# Supplementary Note: Mutations in a Two-Helix Minibinder Against FMN Reductase (NADPH)

The target is FMN reductase (NADPH) from *Mesorhizobium*; the chain used may be one domain of it.

Target sequence: MARLSVLGISGGVNTPSRTTAVVNALVKAVALRVPADTGLIEITEAAPSLFAGLSRGALGASGEAIIQRVENADLLVVGTPVYRASYTGALKHLFDLVDYRALTGKTVLLAATGGSPYHGLMLEHQLRPLFGFFGAVTVPTGVYGAPDDFIEGEIAGAAIIERISRAATEAVSLLNSSHANDAVATRVG

Starting binder, the first baseline: MEKQYEMTEKAYDAVYEKILKEGKLTREVALKYQKFSAKMLYLYENDGTDEEIEEAYENLLKEV

In silico complex, binder last:
């Protein structure tokens, strides 16, 4: 079975990051279920390259490479803290630079972290519509982490662990359908 | 807000139950959930009633 490219993107602005913990857990959960090459972009580390300019043409090679990693992944796992009732501005900047056609049909798994249960609606009200604009196929189960789901920044609750497993199962099912079609199309040779 | 949250959580469960029954999640079902989510946002932005929110959920159940 060909290895899938699974890329986590964490929009967190602090270190250590609860958002990064959720994104990593989701990437790992997917990799347990399919052969995967995994990666992670933390916006805090990527920001100097991404903010070298306000347009893609104004970035240097490092910024362009980041955008290409996003565009070439089989699965994006996108997580963000709820910040001022929405996703972070740096995460938005990344997706402002991505070619909108590059994400058409791409499988995207959504995650968020915040301070109250109702912040989880940000997944549905802000994050999912962004990827709907791109024509992506978002995984129905989104993963939201509240403060009680963590001990010292690490995931520590049965409920969130089960939610992560559910989301990973859904993502793999979508990926297997898309990947099988691609494998059939390319096996000549 | 509370009804929005309630129906969203129920929708997550309903889609997962379909996967357990059928052994897979299709792109068609994922896109129907995405359409449901867009309707819920519309209702949130336009002062949708609890009854309208519940109807959106029931329509999702019929489609998946």
């Amino acid at each position: 079975m060909a290895r899938l490219s699974v890329l986590g993107i964490s929009g967190g602005v602090n270190t250590p990051s609860r958002t990064t913990a959720v994104v990593n857990a989701l990437v790992k959960a997917v990799a347990l279920r399919v052969p995967a090459d995994t990666g992670l972009i933390e916006i805090t580390e990527a920001a100097p390259s991404l903010f070298a300019g306000l347009s893609r043409g104004a970035l240097g090679a490092s910024g362009e490479a980041i955008i290409q990693r996003v565009e070439n992944a089989d699965l994006l796992v996108v997580g963000t803290p709820v910040y001022r009732a929405s996703y972070t501005g740096a995460l938005k900047h990344l997706f402002d630079l991505v070619d909108y056609r590059a994400l058409t049909g791409k499988t995207v798994l959504l995650a968020a972290t915040g301070g109250s249960p109702y912040h989880g609606l940000m997944l549905e009200h802000q994050l999912r519509p962004l990827f709907g604009f791109f024509g992506a196929v978002t995984v129905p189960t989104g993963v939201y982490g509240a403060p009680d789901d963590f001990i010292e920044g690490e995931i520590a609750g049965a409920a969130i662990i089960e939610r992560i497993s559910r989301a990973a199962t859904e993502a793999v099912s979508l990926l297997n359908s898309s990947h099988a079609n691609d494998a059939v199309a390319t096996r000549v040779g | 807000m509370e009804k929005q949250y309630e129906m969203t959580e129920k929708a997550y469960d309903a889609v997962y139950e379909k996967i357990l029954k059928e052994g897979k999640l299709t792109r068609e079902v994922a896109l129907k959930y995405q359409k449901f989510s867009a309707k819920m946002l519309y209702l949130y932005e336009n002062d949708g009633t609890d009854e309208e929110i519940e109807e959106a959920y029931e329509n999702l159940l019929k489609e998946v």

Every structure here is modelled, and each change in binding reflects how a structure prediction model rates that variant's interface, not a measurement.

## Start of helix 2, by the Gly105 loop

Trial 1 is R27K, near the start of the binder's helix 2. My guess is that R27K weakens binding, with a large predicted drop, so the baseline stays as it was. Arg27 hydrogen-bonds to the backbone of target Gly105. Lys27 keeps that bond and also packs against target Val137 and Ser178, so its own contacts don't explain the result. The losses lie on helix 1, where binder Thr8 leaves target Glu124 and binder Tyr12 leaves Pro140 and Thr141; they may be part of the cause.

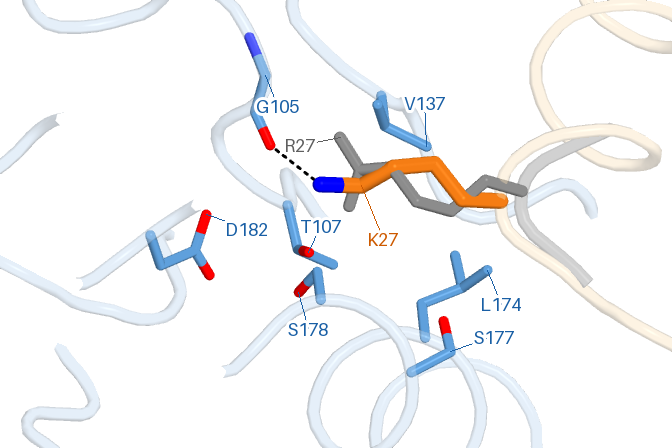
R27K on the binder, with the old side chain in gray, the new one in orange and target residues including Gly105, Val137 and Ser178 in blue. In every panel, a dashed line is a polar contact in that particular model; the text counts only contacts that most of the models share.

## Helix 1, facing Arg163 and Arg166

Trial 2 is E9V, on helix 1. Against the target, the E9V variant is predicted to perform about on par with the baseline, which is kept. Glu9 forms a salt bridge with target Arg163, while Val9 makes no lasting contact with the target. Binder Tyr5 also loses its packing on target Tyr118. Since the prediction hardly moves, this salt bridge probably adds little overall.

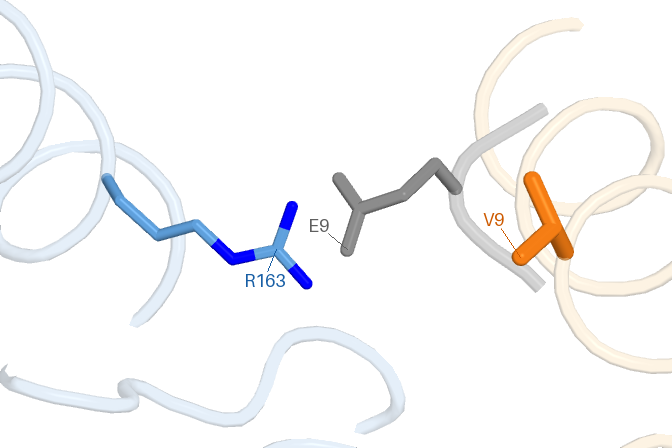
E9V on the binder, beside target Arg163.

Trial 3 is Y12F, one turn further along helix 1. As long as Y12F is included, the binder is expected to underperform the baseline, which does not change. Tyr12 packs on target Pro140, Thr141 and Arg163. Phe12 keeps all three and adds Glu124, so packing alone doesn't account for the drop. The likely cost is the lost hydroxyl, since Phe has no polar group to offer the charged Glu124 and Arg163.

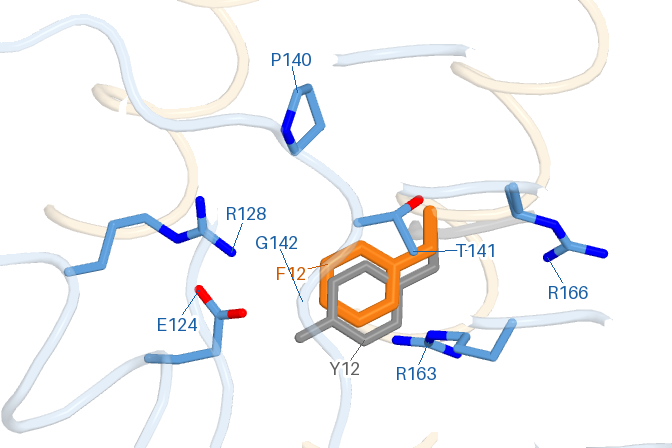
Y12F on the binder, among target Glu124, Pro140, Thr141 and Arg163.

Trial 4 is Y16R, another turn along the same helix. For the Y16R variant, predicted target affinity is lower than the baseline's, and the mutation is not carried forward. Tyr16 packs against target Arg166. Arg16 still lies against it, but now sets one positive charge near another, and that repulsion is a reasonable explanation. A new contact between binder Arg27 and target Ser177 does not make up for it.

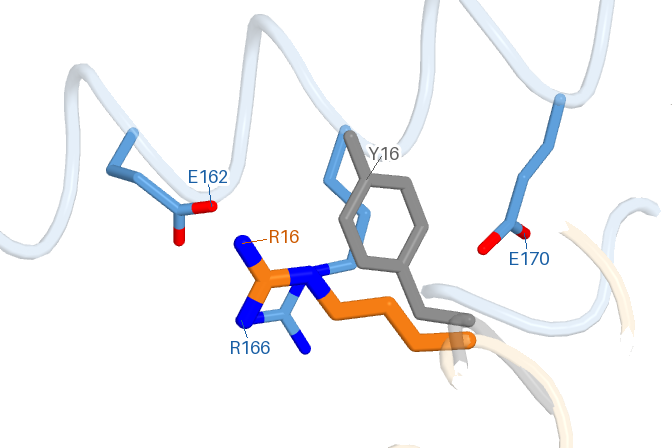
Y16R on the binder, near target Glu162, Arg166 and Glu170.

## Middle of helix 2, from Val137 to Glu124

Trial 5 is L31I, midway along helix 2. The thing to know about L31I is that it leaves the predicted interaction with the target about the same, so the baseline stands. Leu31 only grazes target Ala136 and Val137, and Ile31 grazes Val137 alone. The two side chains are alike in size and greasiness, which probably explains the small effect.

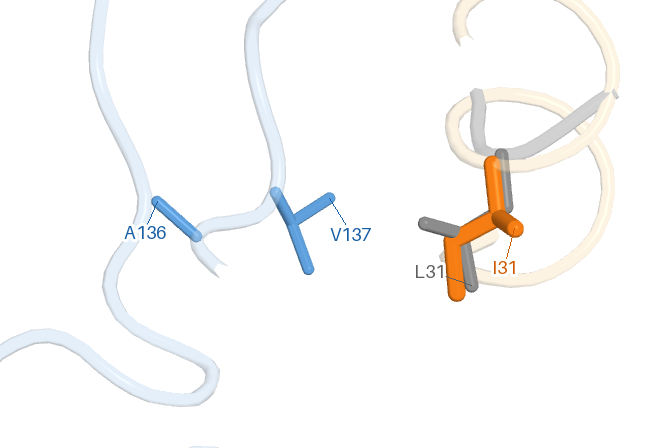
L31I on the binder, beside target Ala136 and Val137.

Trial 6 is S37D, further along helix 2. My guess is that S37D weakens binding, as the model predicts, and the baseline is retained. Ser37 hydrogen-bonds to target Glu124. Asp37 gives up that bond and puts a negative charge near the same glutamate, though it gains a salt bridge with target Arg128. Repulsion from Glu124 probably outweighs that gain. Binder Tyr5 also loses its packing on target Tyr118.

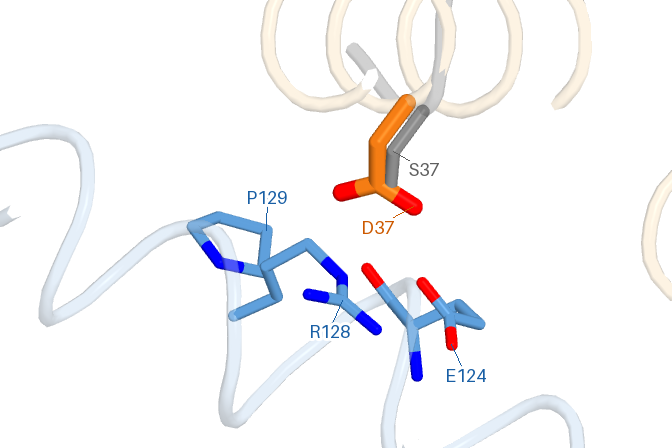
S37D on the binder, with target Glu124, Arg128 and Pro129.

## Both helices together

Trial 7 is Y12W/L31G/L41F/Y44N, with one change on helix 1 and three on helix 2. Against the target, this variant is predicted to perform far worse than the baseline, which remains in place. Trp12 stops packing on target Pro140 but hydrogen-bonds to its backbone and to Glu124, and packs on Leu123 and Gly142. Gly31 loses the light touch of Leu31, Phe41 keeps target His125 but drops Pro129, and Asn44 still packs on His125. Glycine tends to loosen a helix, which may contribute, but the trial cannot say which mutation does the harm.

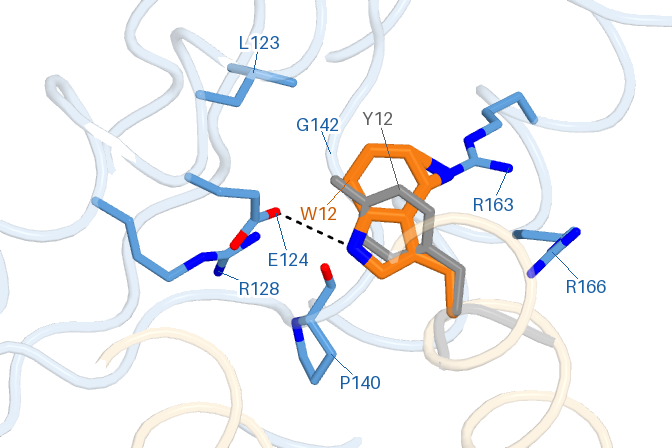
Y12W, one of the four mutations, near target Leu123, Glu124, Pro140 and Arg163.

## Position 12 on helix 1

Trial 8 is Y12Q, on its own. As long as Y12Q is included, the binder is expected to outbind the baseline, and the variant becomes the new one. Tyr12 only packs on its neighbors. Gln12 hydrogen-bonds through its side chain to target Glu124, Arg163 and the backbone of Pro140, while still packing on Pro140. Its own backbone also bonds to target Arg166. A polar, uncharged side chain seems to suit this mixed-charge spot. Elsewhere, binder Gln4 gains a hydrogen bond to target His125 and Tyr16 packs on Glu170.

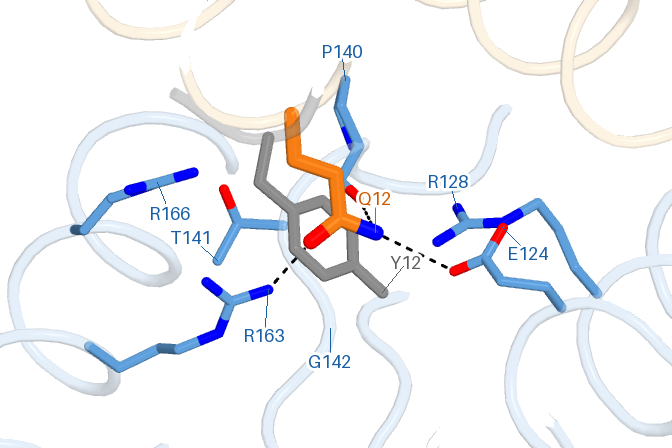
Y12Q on the binder, among target Glu124, Pro140, Arg163 and Arg166.

## The helix 1 tip, the loop and helix 2

Trial 9 is M1L/Q4N/L25F/A30T, spread over the N-terminus, helix 1, the inter-helix loop and helix 2. For this variant, predicted target affinity is far lower than the baseline's, so none of the four is kept. Leu1 still packs on target Leu121 and adds Tyr118, and Thr30 adds Val137. Asn4, however, loses the hydrogen bond to His125, and Phe25 loses all of Leu25's contacts with target Pro140, Glu170, Ser173 and Leu174. Binder Glu9, Gln12 and Arg27 each lose a contact too. The damage is broad, and no single mutation can be blamed.

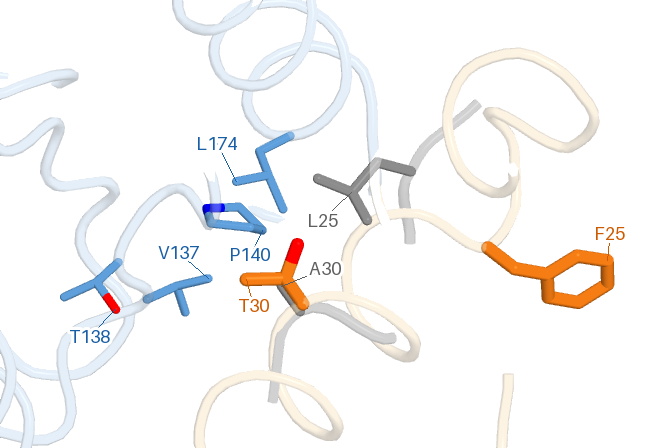
L25F and A30T, with the earlier binder laid onto the new pose, near target Val137, Thr138, Pro140 and Leu174.

Trial 10 is K24I/L25F/Y33I/S37P, two changes in the loop and two on helix 2. The thing to know about this combination is that it greatly weakens the predicted interaction with the target, and the baseline holds. Phe25 here keeps its packing on target Pro140, Glu170 and Leu174, but its backbone bond to Ser173 is gone. Ile33 and Pro37 both lose hydrogen bonds to target Glu124, and Ile33 also leaves Arg128. Proline tends to disrupt a helix, which may add to the loss, but the shares cannot be separated.

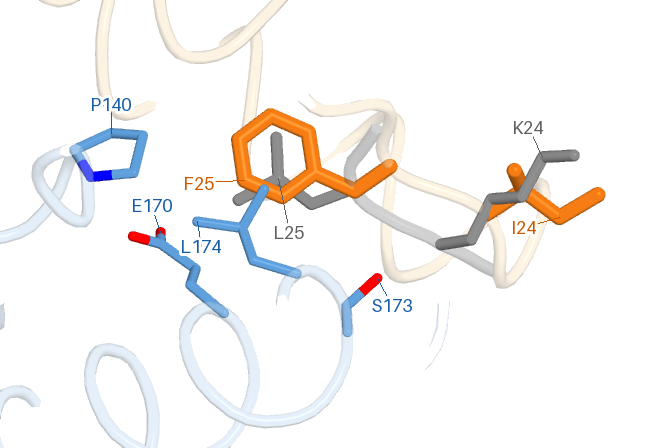
K24I and L25F on the binder, near target Pro140, Glu170, Ser173 and Leu174.

## Single positions along the interface

Trial 11 is E9N, back on helix 1. My guess is that E9N leaves binding about unchanged, as predicted, and the baseline is kept. As with valine, the salt bridge to target Arg163 disappears and nothing lasting replaces it. Two quite different side chains now suggest that this charge pair matters little.

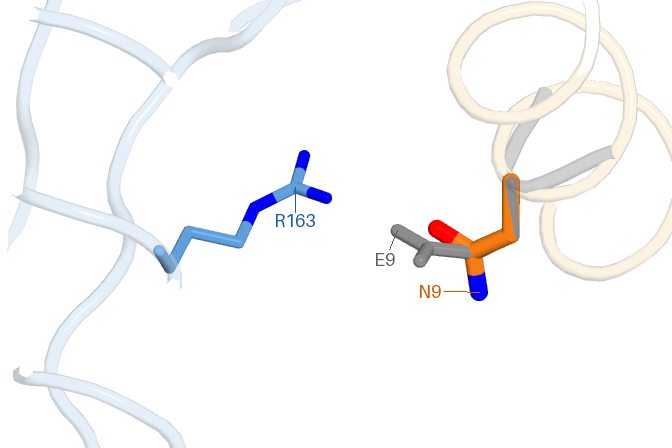
E9N on the binder, beside target Arg163.

Trial 12 is K24Q, in the loop. Against the target, the K24Q variant is predicted to perform about on par with the baseline, which is not replaced. Both Lys24 and Gln24 only brush target Ser173, so the side chain probably has little to lose.

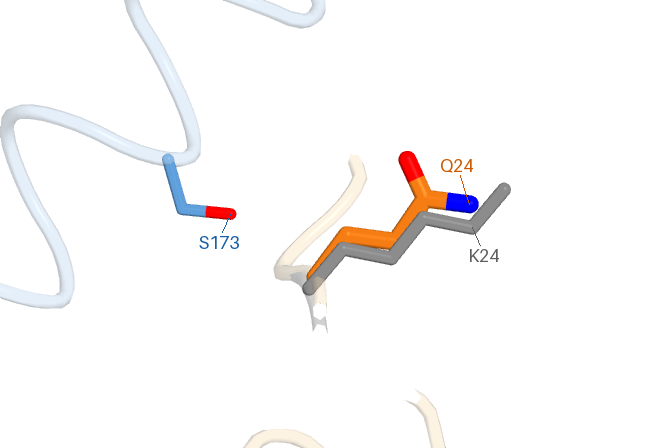
K24Q on the binder, beside target Ser173.

Trial 13 is D13E, on helix 1. As long as D13E is included, the binder is expected to track the baseline closely, and the baseline stays. Asp13 and Glu13 both form a salt bridge with target Arg166, so the negative charge is preserved. Binder Gln12 loses its backbone bond to Arg166, while binder Glu2 gains contacts with target Tyr118.

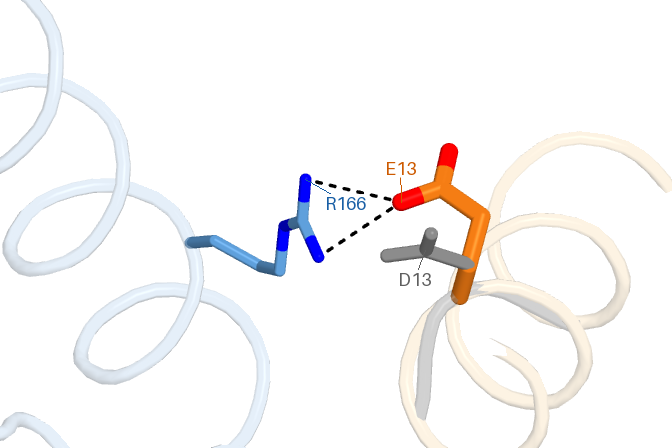
D13E on the binder, beside target Arg166.

Trial 14 is L25I, in the loop. For the L25I variant, predicted target affinity is similar to the baseline's, and the mutation is not adopted. Ile25 keeps the packing on target Pro140, Glu170 and Leu174 as well as the backbone bond to Ser173. The two residues are equally greasy and nearly the same size, which fits the result.

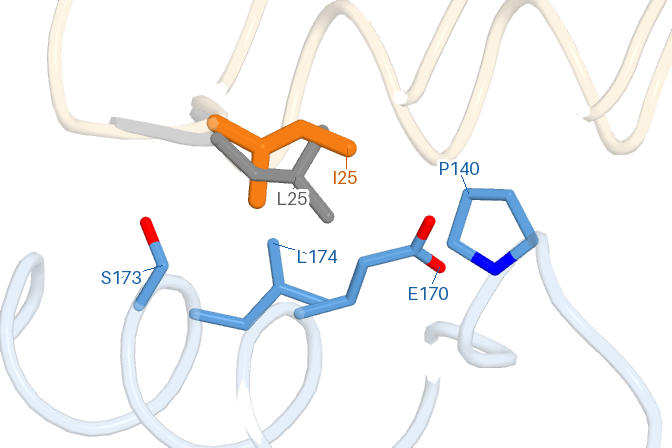
L25I on the binder, near target Pro140, Glu170, Ser173 and Leu174.

Trial 15 is Y44Q, toward the end of helix 2. The thing to know about Y44Q is that it leaves the predicted interaction with the target about the same, so the baseline does not move. Tyr44 and Gln44 both pack on target His125, which suggests that an aromatic ring is not essential here.

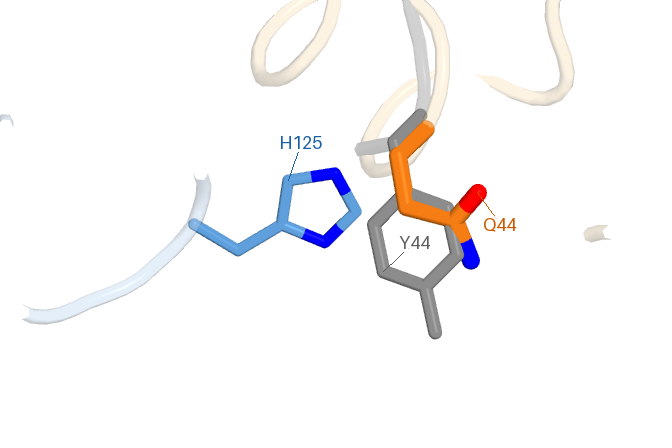
Y44Q on the binder, beside target His125.

## Helix 1, the loop and the start of helix 2

Trial 16 is Q4E/L20G/R27K/E45Q. My guess is that this combination strengthens binding, as predicted, and it becomes the baseline. Glu4 keeps the hydrogen bond to target His125 and adds packing there and on Leu121. Gly20 lightly touches Thr169 and Glu170, and Gln45, like Glu45, makes no lasting contact. Lys27 loses the bond to the Gly105 backbone and packs on Val137 instead. Binder Gly23 gains a backbone bond to target Ser173, while Ile19 leaves Glu170. An acid beside a histidine is plausible chemistry, but the gain belongs to the set. R27K did badly alone in the original background, so its effect may depend on its surroundings.

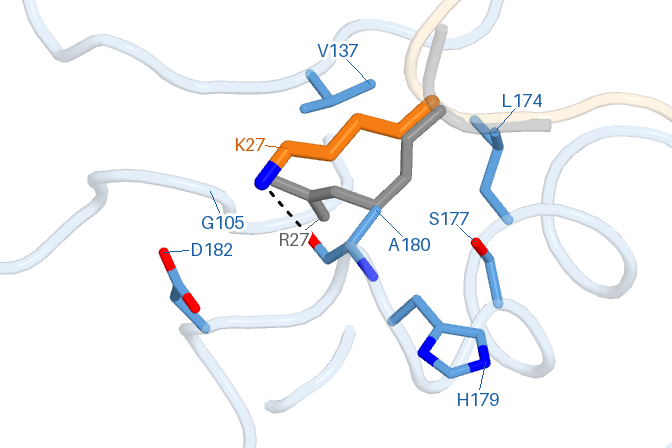
R27K, one of the four mutations, near target Gly105, Val137, Leu174 and Ser177.

The last baseline is the best design overall, predicted to bind far better than the start. It carries Q4E/Y12Q/L20G/R27K/E45Q.

Final binder: MEKEYEMTEKAQDAVYEKIGKEGKLTKEVALKYQKFSAKMLYLYQNDGTDEEIEEAYENLLKEV

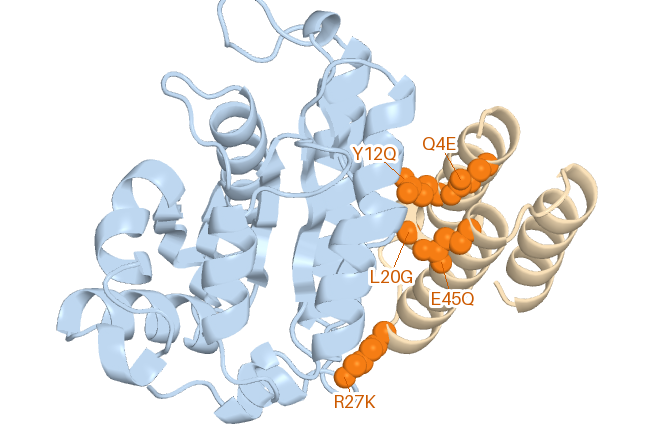
The whole modelled complex, with the target in pale blue, the binder in pale orange and the side chains that differ from the start as orange spheres.

## What this target wants from a binder

The predictions favor a polar, uncharged side chain at binder position 12, where glutamine can bond to target Glu124, Arg163 and the Pro140 backbone; tyrosine and phenylalanine both do worse. Near target Arg166, they favor an acid at position 13, of either length, and tyrosine over arginine at position 16. Close to Glu124, serine at position 37 is preferred to aspartate.

Leucine or isoleucine serves at position 25, against Pro140 and Leu174; phenylalanine there appears only in losing combinations. Positions 9, 24, 31 and 44 tolerate the single swaps tried. Position 4 may gain from an acid beside His125, and lysine at 27 may be acceptable in the right background, but neither is settled.

What to avoid is added positive charge by Arg166 and added negative charge by Glu124. Glycine or proline within helix 2 is also a risk, though each was seen only alongside other mutations.